The target is shikimate kinase from Sphaerobacteraceae.

Target sequence: MRIAVVGVCASGKTTIVRALRQAGYDAYVVAQEHSIIPDLWRRSRPDHVVVLEADLETIRQRRGPAWPEWLYRTQCDRLADARANATVTIDTGALTVDETVRAILAAIESRE

Starting minibinder: GKVFNEKMMEAFMASMDEAFEKAMDEAVKSGNKEEFRRRMYKIFRKHFRKFAKEYGLDEEEAEEDFEAFFENYAAAMMN

All the structures and binding changes described here were predicted by computation, and none was measured.

The first variant, M13E+M24T, was predicted to weaken affinity. The binder's M13 had rested against the target's S35, I37 and L40, while its M24 touched C9, H34 and L71. The variant could not be placed on the target with confidence. Trading these flexible, oily side chains for a charged one and a short polar one may have cost hydrophobic contact.

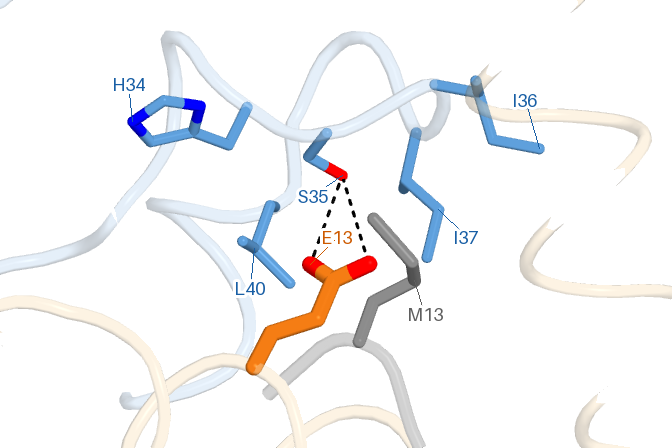
M13E beside the target's S35, I37 and L40, with the old side chain in gray, the new one in orange and target residues in blue. In every panel, a dashed line is a polar contact in that particular model; the text counts only contacts that most of the models share.

Modelling suggested that K33L+A76R hindered recognition. The binder's K33 had leaned on the target's W70, and A76 had only grazed I36 and R78. An arginine there might have been repelled by R78, and leucine lacks lysine's reach, but with no reliable binding pose, both ideas remained guesses.

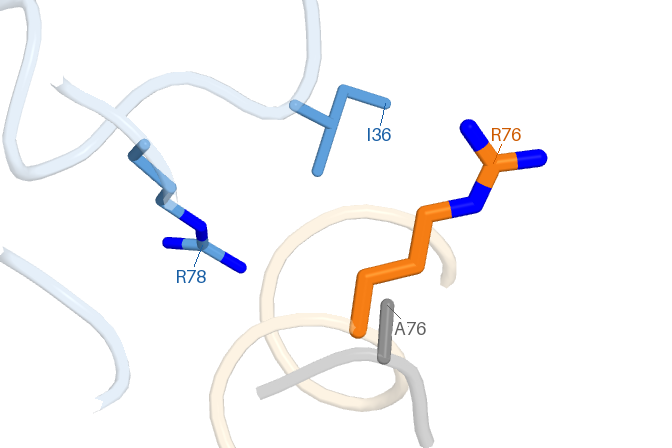
A76R with the target's I36 and R78.

M13N+K33V likely made a looser binder than the parent, which was still the starting design. Asparagine was a short, polar substitute for the methionine beside the target's I37 and L40, and valine may have been too short to replace lysine against W70. Again, no dependable pose emerged.

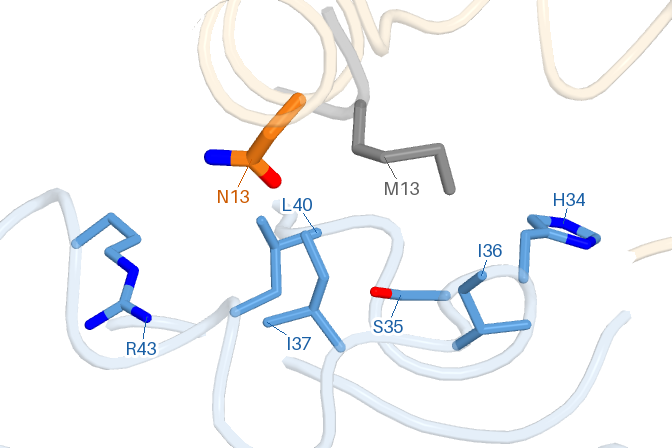
M13N near the target's S35, I37 and L40, with the variant overlaid on the earlier design's pose.

M9I+V28A came out as strongly affinity-enhancing in the prediction. The binder's M9 had just brushed the target's I37, and I9 made no lasting contact. V28 had touched W67 and P68, whereas A28 touched only W67. Elsewhere, the binder's M16 settled against A31 and H34, and D25 against W67, although the salt bridge from E21 to R63 and the contact from M77 to W70 disappeared.

The smaller alanine may have let the binder seat itself differently, but the two mutations were never tested apart. Both were carried forward in the new parent.

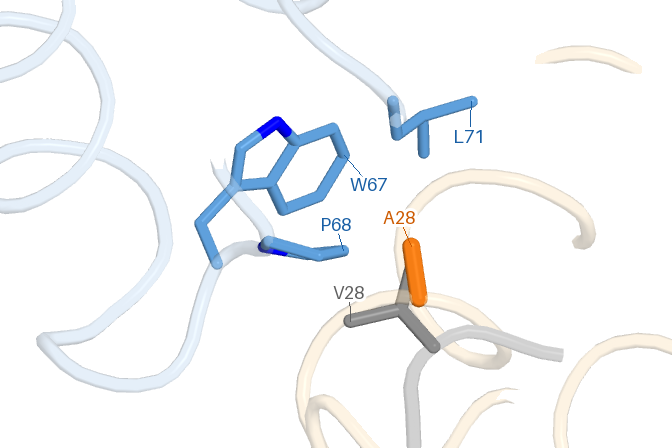
V28A with the target's W67, P68 and L71.

Tried on this new parent, M13E+M24T again lowered predicted affinity. This time there was a pose to inspect. The binder's E13 kept methionine's neighbours and added hydrogen bonds to the target's S35 and the backbone of I36, while T24 still touched H34. The binder's Y73 shifted its hydrogen bond from the backbone of H34 to the side chain, and M77 lost touch with that histidine. The new bonds may not have repaid the cost of drawing a charge out of water and placing it beside I37 and L40.

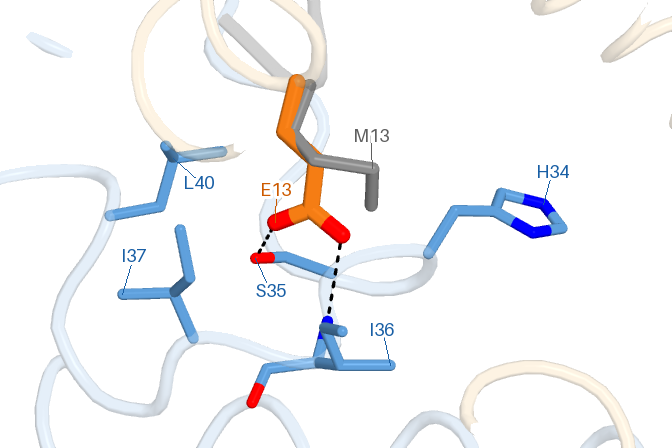
M13E among the target's H34, S35, I36, I37 and L40.

The model suggested that E18T+M77E impaired recognition. Threonine removed the salt bridge between the binder's E18 and the target's R18. At position 77, methionine had lain against the target's H34 and T74. Glutamate instead touched L71, made a backbone hydrogen bond to T74 and paired with R78. Exposed charge pairs often earn little in water, so the new one may not have offset what was lost.

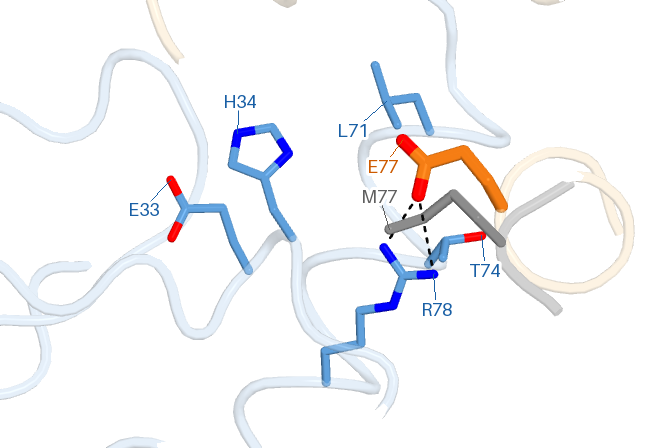
M77E with the target's H34, L71, T74 and R78.

M16Y+M24T likely made a far looser binder than the parent. Both binder methionines had touched the target's H34, with M16 also reaching A31, and the variant had no trustworthy pose. A rigid tyrosine ring may have fitted poorly where methionine could bend, though the threonine could also have been responsible.

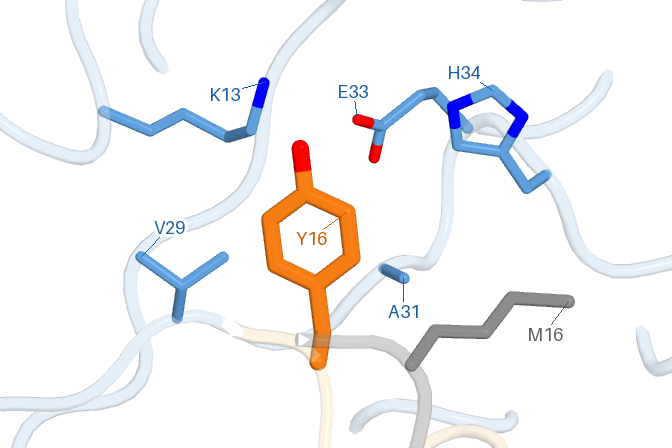
M16Y near the target's A31, E33 and H34.

Y55I+A76S was roughly affinity-neutral in the prediction. Neither residue at binder position 55 made steady contact with the target. A76 had hydrogen-bonded to the target's R78 through its backbone, and S76 bonded to the same arginine. The binder's Y73 also engaged R78, while M77 left H34 and T74 for W70. These gains and losses seemed to cancel, and the parent was kept.

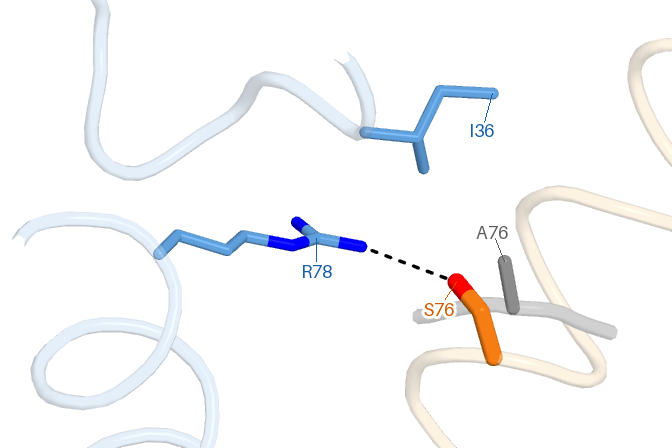
A76S alongside the target's I36 and R78.

M13E+F20Q sharply weakened predicted affinity. It put a charge on the binder residue facing the target's S35, I37 and L40, and replaced the phenylalanine against H34 with a polar amide. No convincing pose was found. Losing hydrophobic character at both sites was a plausible cause.

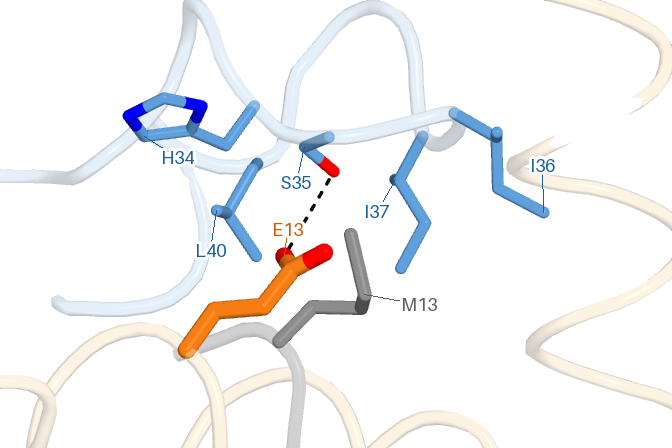
M13E in relation to the target's S35, I37 and L40.

Our model suggested that F20H+D25E hindered recognition. Histidine at binder position 20 did not hold phenylalanine's contact with the target's H34. The longer E25 preserved aspartate's salt bridge to R63 and its contact with W67, and also reached C9. However, the binder's M16 came away from A31 and H34, and E18 lost its pairing with R18. The local gain may have been outweighed by these losses.

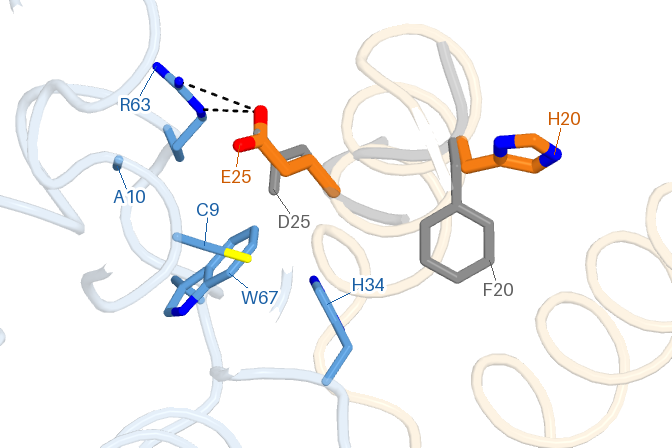
F20H and D25E with the target's C9, H34, R63 and W67.

E10R+A14G likely loosened binding relative to the parent. The binder's E10 had lain along the target's I37 and R43, forming a salt bridge with the arginine. R10 stayed on I37 but paired with D39 instead. A14 had skimmed L40 and R43, and glycine skimmed only L40. The binder's E18 also lost its bridge to R18, and D25 sat less snugly against R63. Reversing the charge near R43 may have hurt, as may glycine's tendency to destabilize a helix.

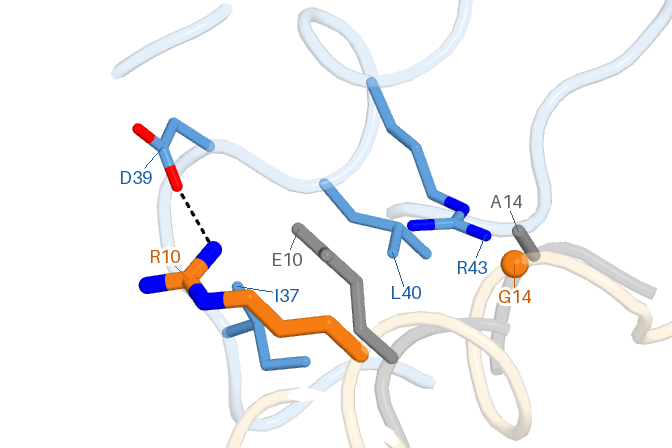
E10R and A14G near the target's I37, D39, L40 and R43.

The prediction marked F20M+A76I as affinity-enhancing. Isoleucine at binder position 76 nestled against the target's I36, a natural hydrophobic pairing that replaced alanine's backbone hydrogen bond to R78. M20 made no steady target contact, so phenylalanine's contact with H34 was evidently dispensable here. Unlike glutamine or histidine, methionine at least kept the position nonpolar. The isoleucine offered the more visible explanation, but neither mutation was isolated. Both joined M9I and V28A in the new parent.

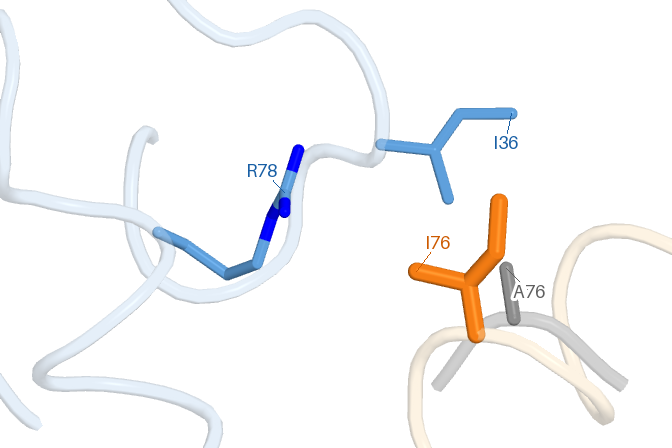
A76I with the target's I36 and R78.

M24T+Y73W was predicted to reduce affinity. The binder's T24 kept methionine's contact with the target's H34, hydrogen-bonded to it and reached C9. W73 retained tyrosine's contact with I36 and its bond to the backbone of H34, but no longer lay against that histidine. The binder's D17 and M20 found contacts around A31, while M16 left A31 and H34, and M13 left I37. Displacing those two methionines may have cost more than the new contacts returned.

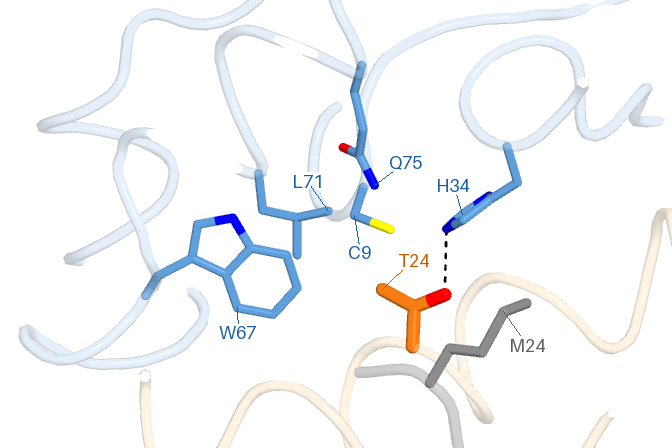
M24T with the target's C9, H34, W67 and L71.

Modelling pointed to poorer recognition for M24T+M78I. The binder's T24 hydrogen-bonded to the target's H34 and also touched C9, W67 and L71, while I78 stayed on W70 as methionine had. E10 gained a backbone hydrogen bond to R43. Farther off, the binder's E18 separated from R18, K29 from W67 and Y73 from the side of H34. The mutated sites themselves did not explain the decline.

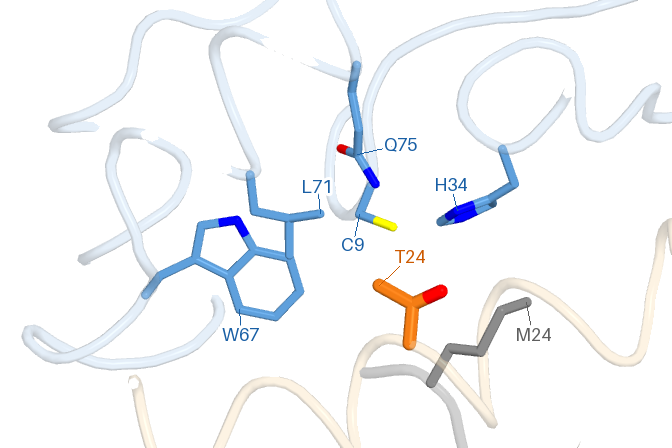
M24T surrounded by the target's C9, H34, W67, L71 and Q75.

E10V+M24T likely gave a looser binder than the parent. Valine gave up the binder's salt bridge to the target's R43 and touched L40 in place of I37 and R43. T24 touched H34 and W67. The binder's E6 took over the pairing with R43, E21 paired with R63 and M20 reached H34, but M13 lost its whole patch of S35, I37 and L40. That loss may have mattered more than the substitute salt bridges.

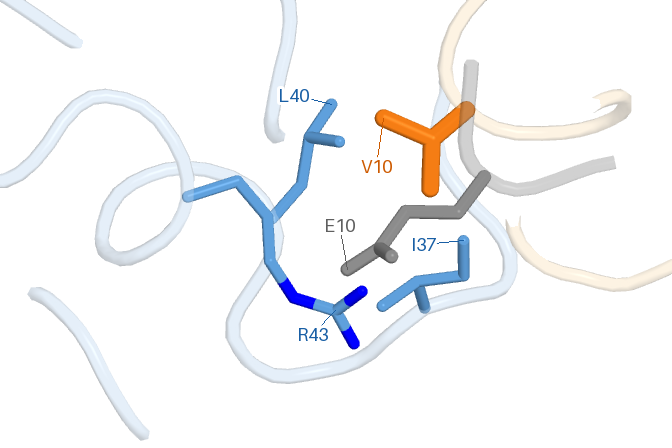
E10V near the target's I37, L40 and R43.

E10V+Y73W registered as affinity-reducing in the prediction. Here the binder's V10 stayed against the target's I37 and R43, though it could not form a salt bridge. W73 again kept the backbone hydrogen bond to H34 without resting against the residue. The binder's M13 moved from I37 to H34, M16 lost H34, and M77 left I36 while gaining a backbone bond to T74. The missing charge, the larger ring or both may have unsettled the fit.

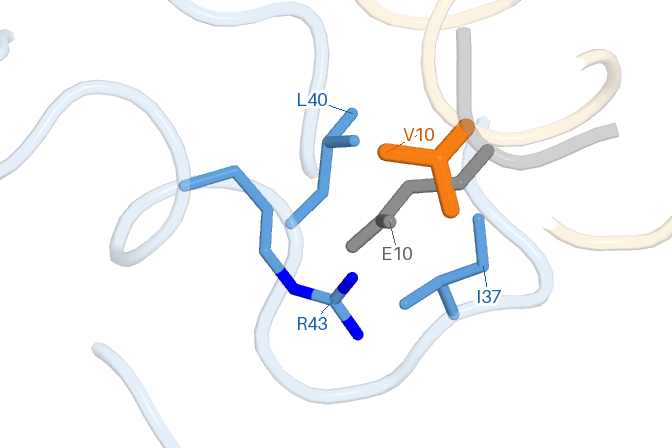
E10V beside the target's I37, L40 and R43.

M16F+M24N greatly weakened predicted affinity. The binder's F16 touched the target's A31 but lost methionine's contact with H34, while N24 remained against H34. Elsewhere, the binder's E10 loosened against R43, E18 lost R18 and K29 lost W67, with M77 gaining a backbone bond to T74. As with tyrosine, a ring at position 16 may have been too stiff, but both aromatic mutations came with a polar replacement for M24.

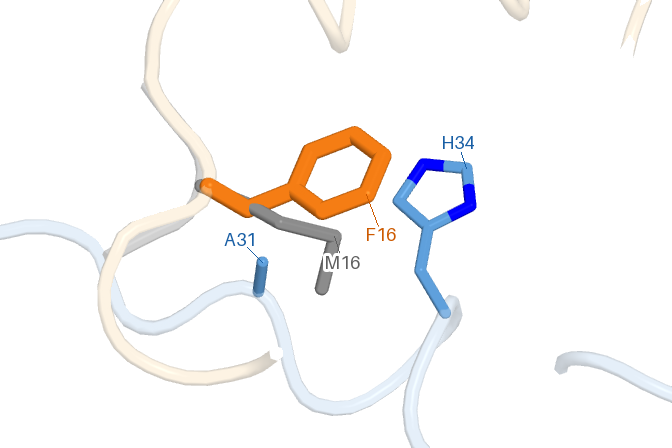
M16F with the target's A31 and H34.

Our model suggested that A11Y+A14F left recognition about the same. The binder's A11 had been at the fringe of the target's R43, and Y11 found no steady partner. F14 reached V30, L40 and S44, where alanine had only grazed L40 and R43. There was apparently room for a ring, but the added contact brought no clear benefit in this pair, and the parent was kept.

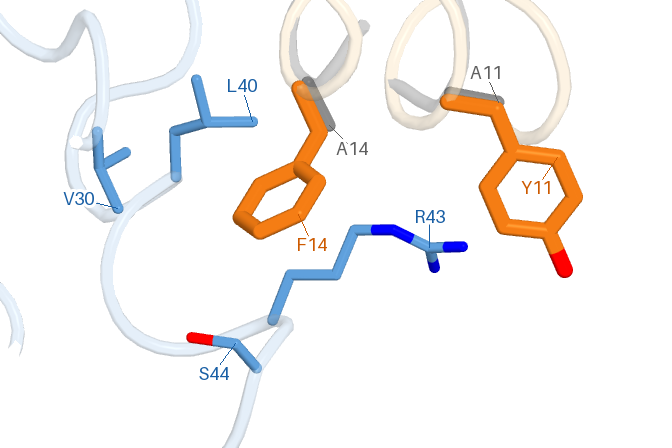
A11Y and A14F near the target's V30, L40, R43 and S44.

The best design overall was therefore M9I+F20M+V28A+A76I, predicted to bind far better than the start and with a confidently modelled interface.

Final sequence: GKVFNEKMIEAFMASMDEAMEKAMDEAAKSGNKEEFRRRMYKIFRKHFRKFAKEYGLDEEEAEEDFEAFFENYAAIMMN

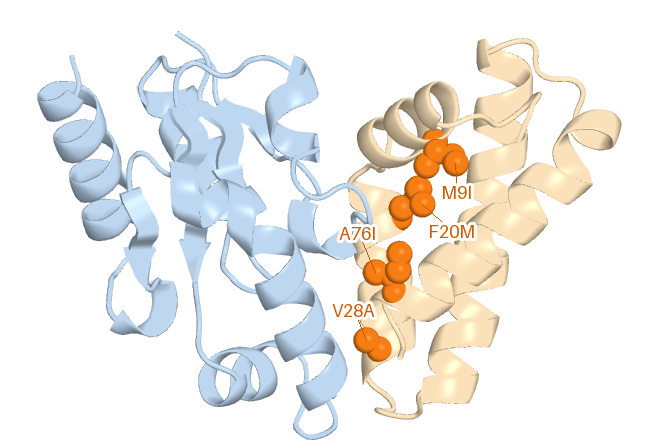
The final complex, with the target in pale blue, the binder in pale orange and side chains that differ from the start as orange spheres.

Because every variant changed two residues, the lessons for single positions remained inferences. The predictions favored flexible hydrophobic side chains around the target's H34 and its neighbours: binder M13 on S35, I37 and L40, M16 on A31 and H34, and M24 on H34. They also favored covering the target's I36 with the binder's F69, Y73, I76 and M77, with Y73 hydrogen-bonding to the backbone of H34.

The target's tryptophans provided another anchor. W67 met the binder's small A28 along with D25 and K29, while W70 met K33, F36 and M78. Acidic binder residues suited the surrounding arginines, with E10 paired to R43, E18 to R18 and D25 to R63. Binder positions 9 and 20 ended as isoleucine and methionine, neither in steady contact with the target.

The predictions disfavored variants with polar or charged residues at binder positions 13, 20, 24 or 77, aromatic rings at 16, tryptophan at 73, arginine at 76, shorter side chains at 33, or no acid at 10. Extra hydrogen bonds and salt bridges often appeared in variants predicted to bind worse, so the better prospect was to add hydrophobic contact while leaving the existing fit intact.